Side-chain replacements in a minibinder against a bacterial TGS domain-containing protein

The target is a bacterial TGS domain-containing protein, with this sequence: MSIRVKWFPTLVKRTHSKQPETTVEWREGLTPLAIFTGEGFSEVDAEAVMVVVNDQQASMATPLTDGDRVEFLVSIQGG

The starting minibinder has this sequence: SLSLIEDFLIVMQEYKKVSPKFYDFAMNIYENVKKEVGGDDGDDKKILQKVYDKLKDAFNDAPKEMKNYAKQLLRFLAMLLNQ

This is the structural model for those sequences.
């Protein structure tokens, strides 16, 4: 029952774990925001971050499913 | 132990891929701020705070594409400055 997590290099340095790839135990209602704040980020910091779940952009509030892959990236969206 | 300038420069390389023009403009602001601060006592937060302020002022009335890049970079800078 695990979520695989990857962190963009500038984000890894700011996590408690300092690991570019981690696993998190899945539980009902787990969201990317909970993983993000669990590593020491504030909710305001989430405004600078894009989350990808199973290779598709998702919301920080998206409930996760067991076995999901989550990646946190710096948000850069151009026109 | 954290290098805020290093992280800023890493993210700037991503902007270079999507908009070389915005990259050039934002890097020019950074280089000018570096000269203004005097370099030697380069507190990363002081430098990046000035970059934040100048970028916000410069792009307040910019075309939408440039404004969107500036807003995203400002959010990233705010995260770095909130350390």
């Amino acid at each position: 029952m695990s979520i695989r997590v990857k962190w963009f290099p500038t984000l890894v340095k700011r996590t408690h774990s300092k690991q570019p790839e981690t696993t998190v135990e899945w539980r009902e209602g787990l969201t990317p925001l909970a993983i993000f704040t669990g590593e020491g980020f504030s909710e305001v910091d989430a405004e600078a971050v894009m989350v990808v779940v199973n290779d598709q952009q998702a919301s920080m509030a998206t409930p996760l499913t067991d076995g999901d892959r989550v990646e946190f990236l710096v948000s850069i969206q151009g026109g | 132990s954290l290098s805020l300038i290093e992280d800023f420069l890493i993210v700037m390389q991503e902007y270079k891929k999507v908009s070389p023009k915005f990259y050039d403009f934002a890097m020019n602001i950074y280089e000018n701020v570096k000269k203004e601060v005097g370099g030697d006592d380069g507190d990363d937060k002081k430098i990046l705070q000035k970059v934040y302020d100048k970028l916000k002022d410069a792009f307040n009335d910019a075309p939408k594409e440039m404004k969107n890049y500036a807003k995203q970079l400002l959010r990233f800078l705010a995260m770095l400055l909130n350390q």

All structures and effects described here are computational predictions, judged at the binding interface, and none is measured.

The first variant combines p.Val11Ala and p.Tyr69His in the binder, and is predicted to weaken binding. In the starting design, binder Val11 rests on target Val74, and binder Tyr69 lies against target Gln77 and Gly78. Both new side chains are smaller, so lost packing is a plausible cause, but the variant has no reliable docked structure and neither replacement can be blamed alone. The starting design remains the current lead.

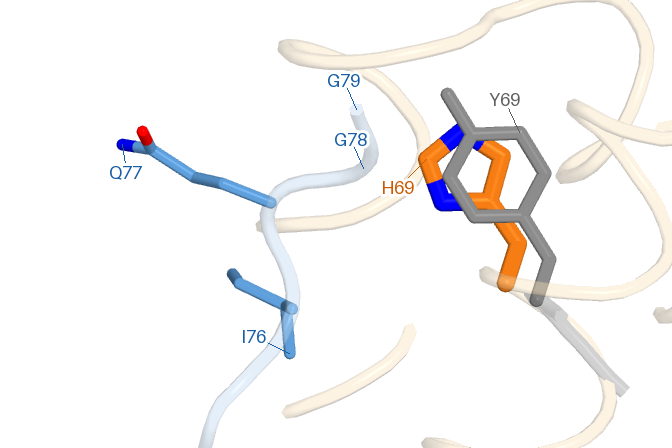
Binder p.Tyr69His is shown beside target Ile76, Gln77, Gly78 and Gly79, with the old side chain gray, the new one orange and the target residues blue. These views use one predicted model apiece and draw its polar contacts as dashes; the text follows the consensus of the predictions, so the two can differ.

The replacement p.Gln72Asn, in binder helix 4, is predicted to boost binding greatly. Gln72 touches target Ile76 and Gln77 and hydrogen-bonds to the backbone of both. Asn72 keeps the bond to Gln77 and sits against target Ser75 and Ile76, while binder Asn68 gains contact with target Gly78. An amide shorter by one methylene may let this target loop settle more snugly against the helix. This variant becomes the current lead.

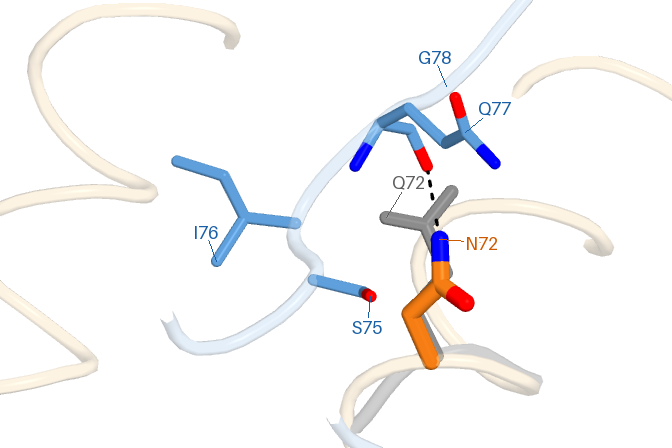
Binder p.Gln72Asn is shown with target Ser75, Ile76, Gln77 and Gly78.

In helix 1, p.Glu14Leu is expected to enhance affinity. In the current lead, binder Glu14 touches only target Phe8, whereas Leu14 reaches both Phe8 and Ile76. These nonpolar side chains probably suit leucine better than a carboxylate, which is costly to remove from water. The gain comes despite the loss of a salt bridge between binder Glu6 and target Lys13, and Leu14 is carried forward with Asn72.

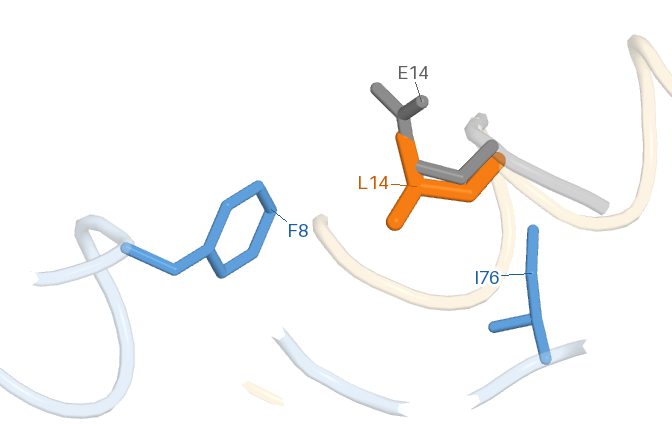
Binder p.Glu14Leu is shown with target Phe8 and Ile76.

With p.Tyr15Phe, predicted binding is essentially unchanged. Either ring lies against target Ile76, which suggests that the tyrosine hydroxyl contributes little here. The current lead keeps Tyr15.

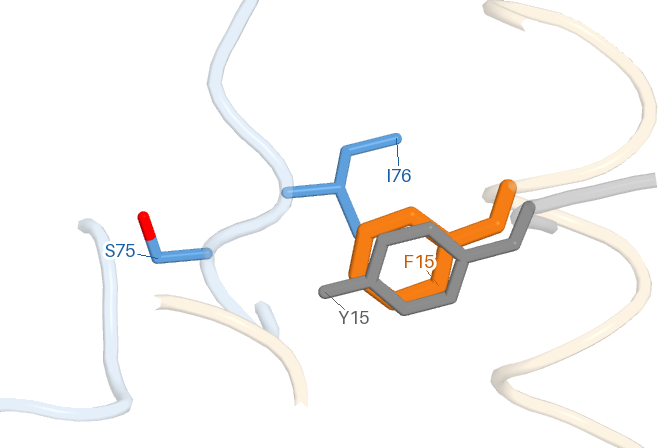
Binder p.Tyr15Phe appears beside target Ser75 and Ile76.

The p.Asp7Glu variant scores below the current lead. Binder Asp7 touches target Thr10 and forms a salt bridge with target Lys13. Glu7 retains these interactions, adds packing against Lys13 and also pairs with target Arg14, so the contacts do not explain the decline. One possibility is that the longer, more flexible side chain costs more to hold in place. Asp7 stays.

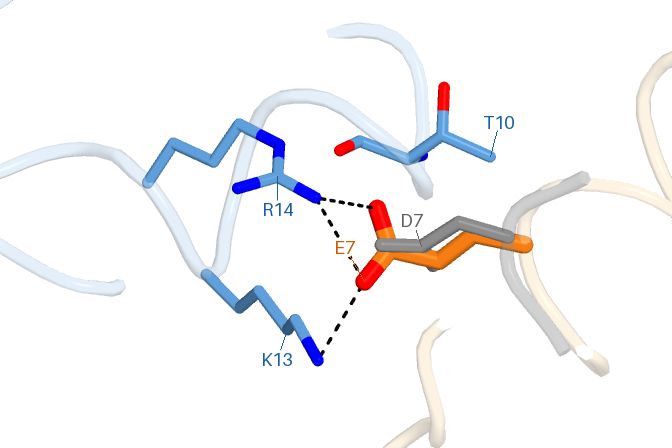
Binder p.Asp7Glu is shown with target Thr10, Lys13 and Arg14.

At the same position, p.Asp7Leu is predicted to impair binding severely, and it is not kept. The binder can no longer be placed on the target with confidence, so its new contacts are unknown. Leucine cannot reproduce the salt bridge from Asp7 to target Lys13, and a hydrocarbon side chain is probably a poor partner for this polar, positively charged patch.

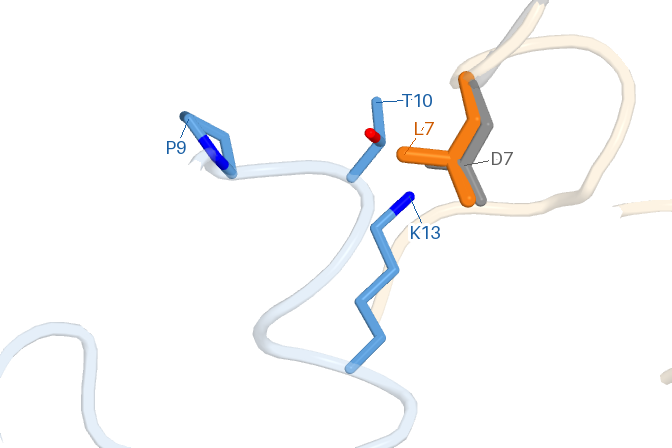
Binder p.Asp7Leu is overlaid on the earlier design's pose, beside target Pro9, Thr10 and Lys13.

At the binder's C-terminus, p.Gln83Trp is expected to reduce affinity. Gln83 leans on target Arg14, and Trp83 keeps that contact while also reaching target Phe41. Nothing in these contacts accounts for the loss, a reminder that touching more of the target need not improve a design. Gln83 is retained.

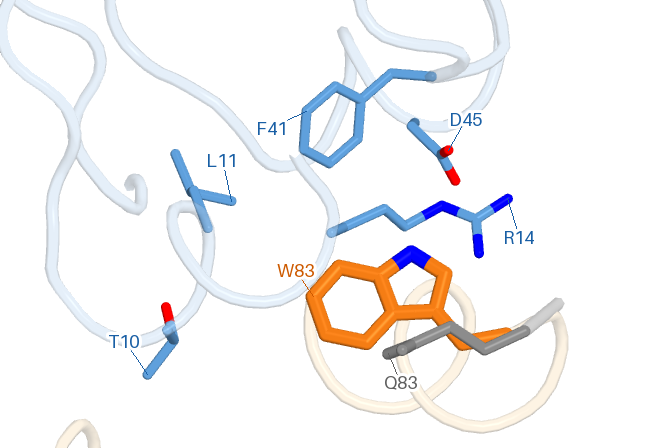
Binder p.Gln83Trp appears with target Thr10, Leu11, Arg14, Phe41 and Asp45.

The replacement p.Leu14Trp is predicted to diminish binding sharply. Binder Trp14 meets the same target residues as Leu14, namely Phe8 and Ile76. Since the partners are unchanged, the likely difference is fit, with the large, rigid indole sitting less comfortably against them. The current lead keeps Leu14.

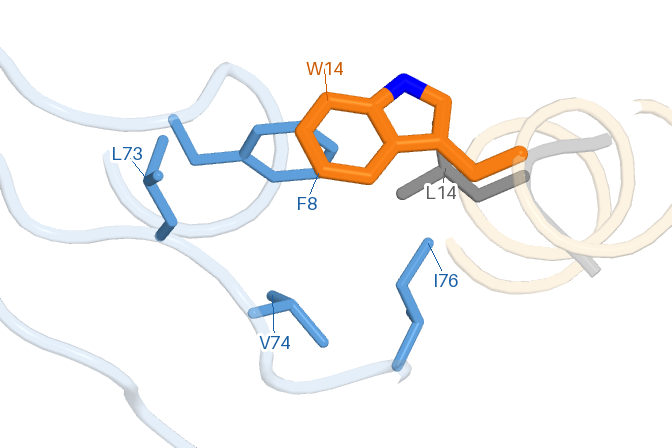
Binder p.Leu14Trp is shown with target Phe8, Leu73, Val74 and Ile76.

In helix 4, p.Phe76Tyr is predicted to weaken binding. Binder Phe76 nestles against target Thr10 and Val74. Tyr76 still touches Val74 but trades its packing against Thr10 for a hydrogen bond, and binder Asn72 loses contact with target Ser75. The new bond may not repay the cost of desolvating a hydroxyl and disturbing the nearby fit. Phe76 stays.

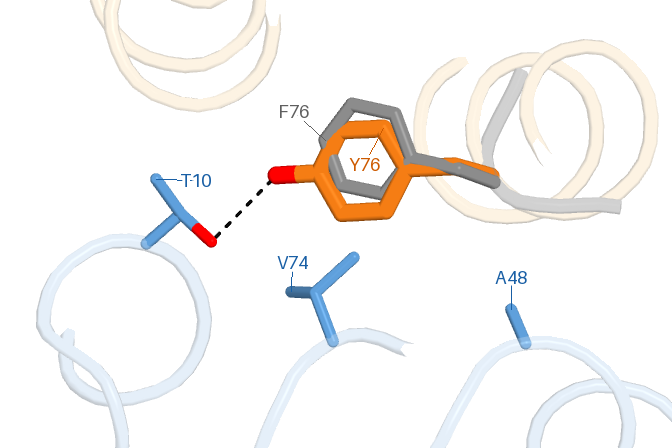
Binder p.Phe76Tyr appears beside target Thr10, Ala48 and Val74.

The p.Met79Ile variant scores far below the current lead and is set aside. Like Met79, binder Ile79 contacts target Leu11 and Asp45. Its backbone also hydrogen-bonds to target Arg14, and binder Asn82 gains packing and a hydrogen bond with that same arginine. Elsewhere, however, binder Leu14 loses target Phe8, and binder Asn72 loses its packing against target Ser75 and Ile76. The beta-branched isoleucine may shift how the helix sits, giving local contacts at the expense of more valuable distant ones.

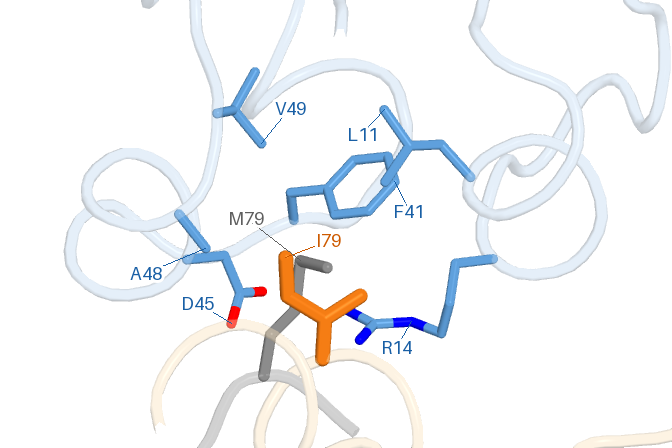
Binder p.Met79Ile is shown with target Leu11, Arg14, Phe41, Asp45, Ala48 and Val49.

Together, p.Lys34Glu and p.Arg75Gly are expected to reduce affinity greatly. Binder position 34, in helix 2, has no consistent contact with the target as either residue. Binder Arg75 lies across target Glu47 and Ala48, whereas Gly75 only grazes Ala48. Glycine removes packing and tends to destabilize helices, but the charge reversal at position 34 could also contribute. Neither replacement is kept.

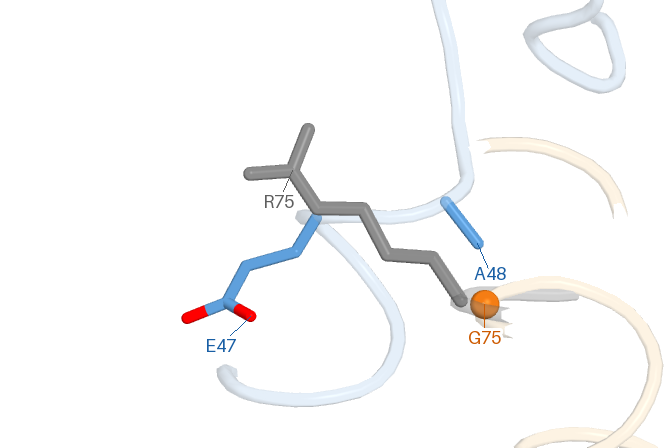
Binder p.Arg75Gly is shown with target Glu47 and Ala48.

On its own, p.Arg75Met is predicted to impair binding. Met75 preserves the contacts with target Glu47 and Ala48, and binder Asp7 even gains a salt bridge with target Arg14. Arginine may be preferred because its positive charge complements the acidic surface around Glu47, although no salt bridge is modelled between them. Arg75 remains.

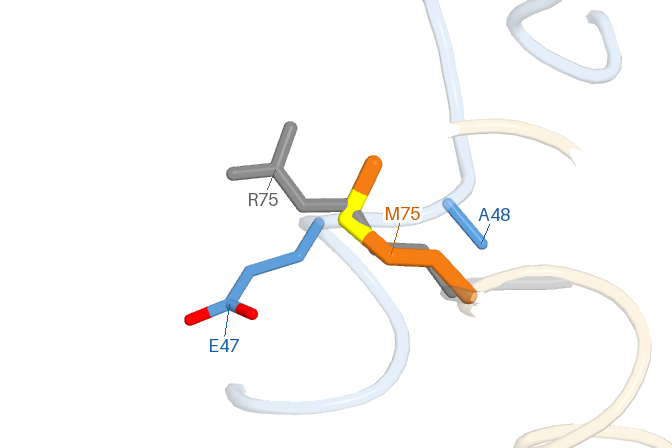
Binder p.Arg75Met appears beside target Glu47 and Ala48.

A variant carrying p.Asp7Asn and p.Tyr15Leu scores far below the current lead and is dropped. It yields no dependable binding geometry. Asparagine removes the charge that binder Asp7 offers to target Lys13, and leucine removes the ring that binder Tyr15 lays on target Ile76. Either loss, or both, could be responsible.

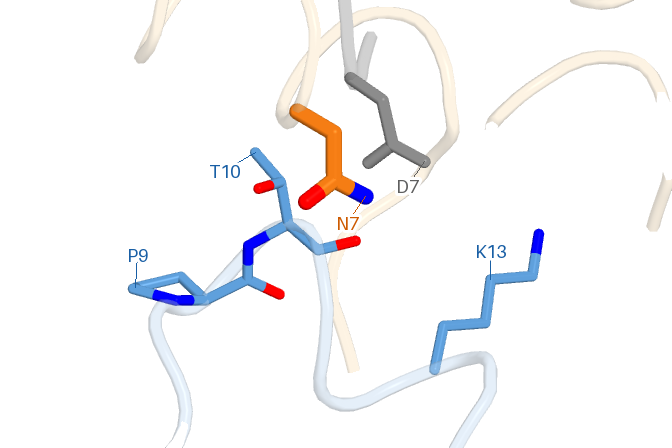
Binder p.Asp7Asn is shown with target Pro9, Thr10 and Lys13.

Pairing p.Asp7Asn with p.Arg75Met is predicted to diminish binding greatly, and again the binder's placement is uncertain. Because p.Arg75Met alone gives a milder decline and still contacts target Glu47 and Ala48, the extra damage points to p.Asp7Asn, at least in this combination. Asparagine is close to aspartate in size, so the missing charge opposite target Lys13 is the likely cause. The current lead is unchanged.

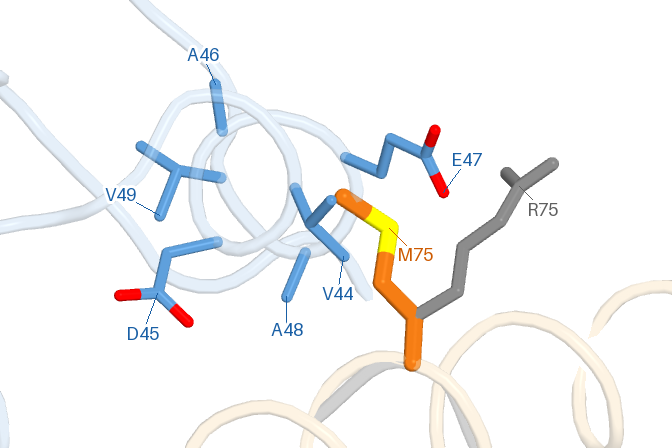
Binder p.Arg75Met is overlaid on the earlier design's pose, beside the target stretch from Val44 to Val49.

The combination of p.Leu2Gln and p.Leu14Met scores about level with the current lead. Binder position 2 only brushes target Lys13 before and after, and binder Met14 takes over the contacts of Leu14 with target Phe8 and Ile76. Methionine, nonpolar and similar in volume to leucine, appears to be tolerated in this pairing. Neither replacement is adopted.

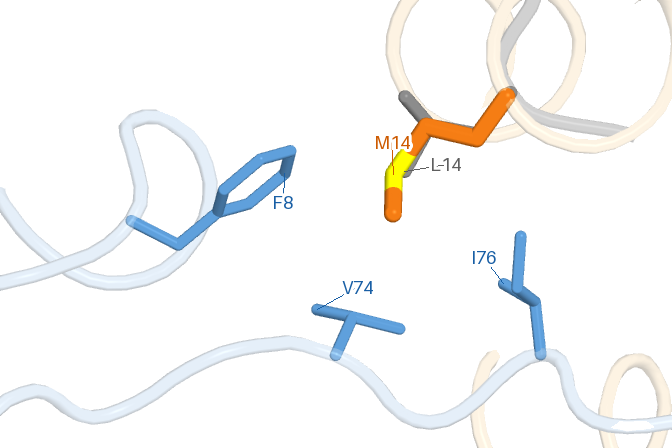
Binder p.Leu14Met is shown with target Phe8, Val74 and Ile76.

Introducing p.Asp7Thr with p.Tyr69Pro is predicted to weaken binding severely. No trustworthy arrangement of the complex emerges, so any explanation rests on the old contacts. Threonine cannot form the salt bridge to target Lys13, while proline removes the ring lying on target Gln77 and Gly78 and may distort binder helix 4. Their effects cannot be separated, and both are discarded.

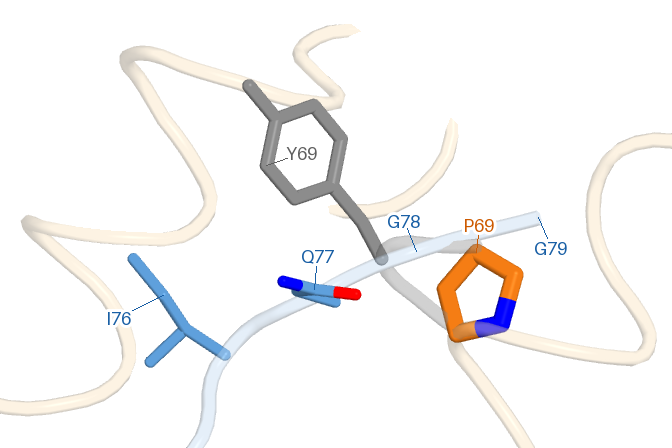
Binder p.Tyr69Pro appears with target Ile76, Gln77, Gly78 and Gly79.

The pair p.Met79Phe and p.Asn82Arg is predicted to strengthen binding. Binder Phe79 keeps the contacts of Met79 with target Leu11 and Asp45 and extends to target Arg14 and Phe41. Where binder Asn82 scarcely reaches Asp45, Arg82 forms a salt bridge with it and rests against target Val44. Binder Asp7 also gains a salt bridge with target Arg14. A broad ring on the nonpolar residues and a positive charge beside the acid both make chemical sense, but neither is tested alone, so the credit belongs to the pair. Both enter the current lead.

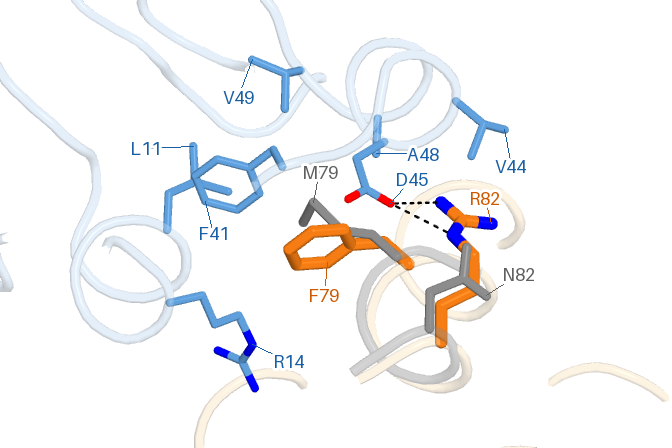
Binder p.Met79Phe and p.Asn82Arg are shown with target Leu11, Arg14, Phe41, Val44, Asp45, Ala48 and Val49.

On this background, p.Gln83His is expected to leave affinity much the same. Binder Gln83 touches target Arg14, and His83 additionally meets target Phe41 and Asp45, hydrogen-bonding to the latter. These additions bring no clear benefit, perhaps because a terminal residue is too mobile to profit from them. Gln83 stays.

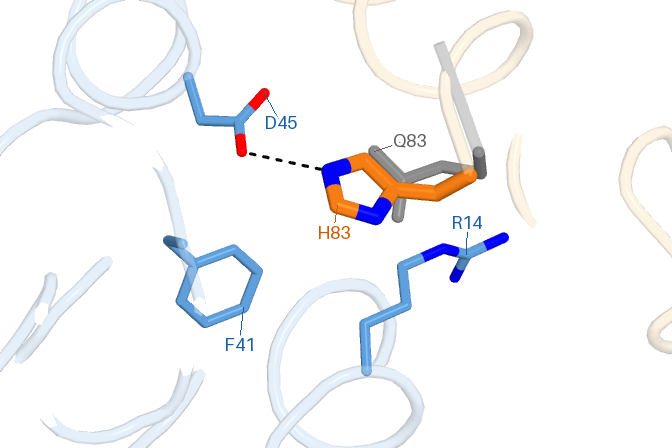
Binder p.Gln83His appears beside target Arg14, Phe41 and Asp45.

A variant with p.Glu6Trp and p.Leu14Phe scores far below the current lead and is not kept. Binder position 6 makes only glancing contact with target Lys13 as either residue. Binder Phe14 still meets target Phe8 and Ile76, but binder Val18 loses its contact with Ile76. Crowding by an aromatic ring would agree with the result for p.Leu14Trp, although an effect of Trp6 cannot be excluded.

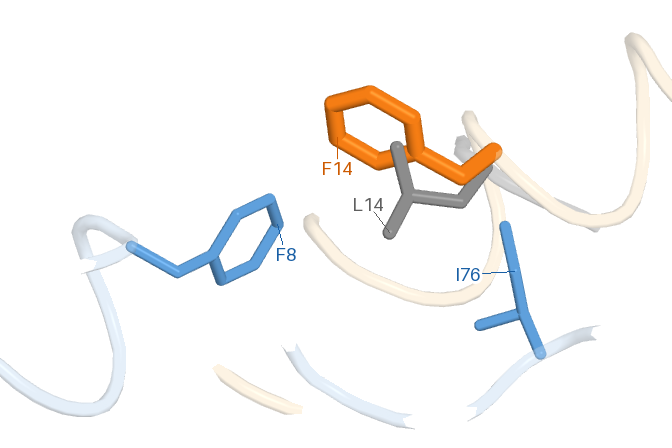
Binder p.Leu14Phe is shown with target Phe8 and Ile76.

The best design overall carries p.Glu14Leu, p.Gln72Asn, p.Met79Phe and p.Asn82Arg. Together they are predicted to improve binding greatly over the starting design, and the interface is modelled with confidence.

Its sequence is: SLSLIEDFLIVMQLYKKVSPKFYDFAMNIYENVKKEVGGDDGDDKKILQKVYDKLKDAFNDAPKEMKNYAKNLLRFLAFLLRQ

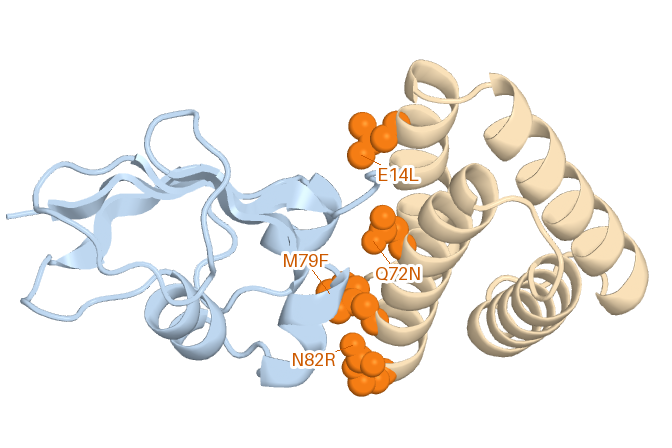
The whole final complex is shown with the target pale blue, the binder pale orange and the side chains that differ from the start as orange spheres.

Against this target, the predictions favor an interface carried by binder helices 1 and 4. On helix 1, they favor a short acidic side chain, Asp7, facing target Lys13 and Arg14. Binder Ile10, Val11, Leu14, Tyr15 and Val18 then cover the nonpolar surface formed by target Phe8, Val74 and Ile76. Binder position 14 does best with a medium-sized nonpolar residue, leucine or possibly methionine, and position 15 accepts tyrosine or phenylalanine.

On helix 4, the predictions favor the short amide of Asn72 at the backbone of target Gln77, with binder Asn68 and Tyr69 lying along the same target loop. They also favor the plain aromatic ring of Phe76 on target Thr10 and Val74, and the long, positive Arg75 beside target Glu47. Binder Phe79 and Arg82 are favored as a pair, placing a ring against target Leu11 and Phe41 and a positive charge against target Asp45.

The predictions argue against lengthening or neutralizing binder Asp7, and against a bulky aromatic at position 14, loss of arginine at 75, tyrosine at 76, isoleucine at 79 and tryptophan at 83. Replacing binder Val11 or Tyr69 also calls for caution, though that evidence comes only from combined replacements. Throughout, they favor a side chain of suitable size and charge over one that merely touches more of the target.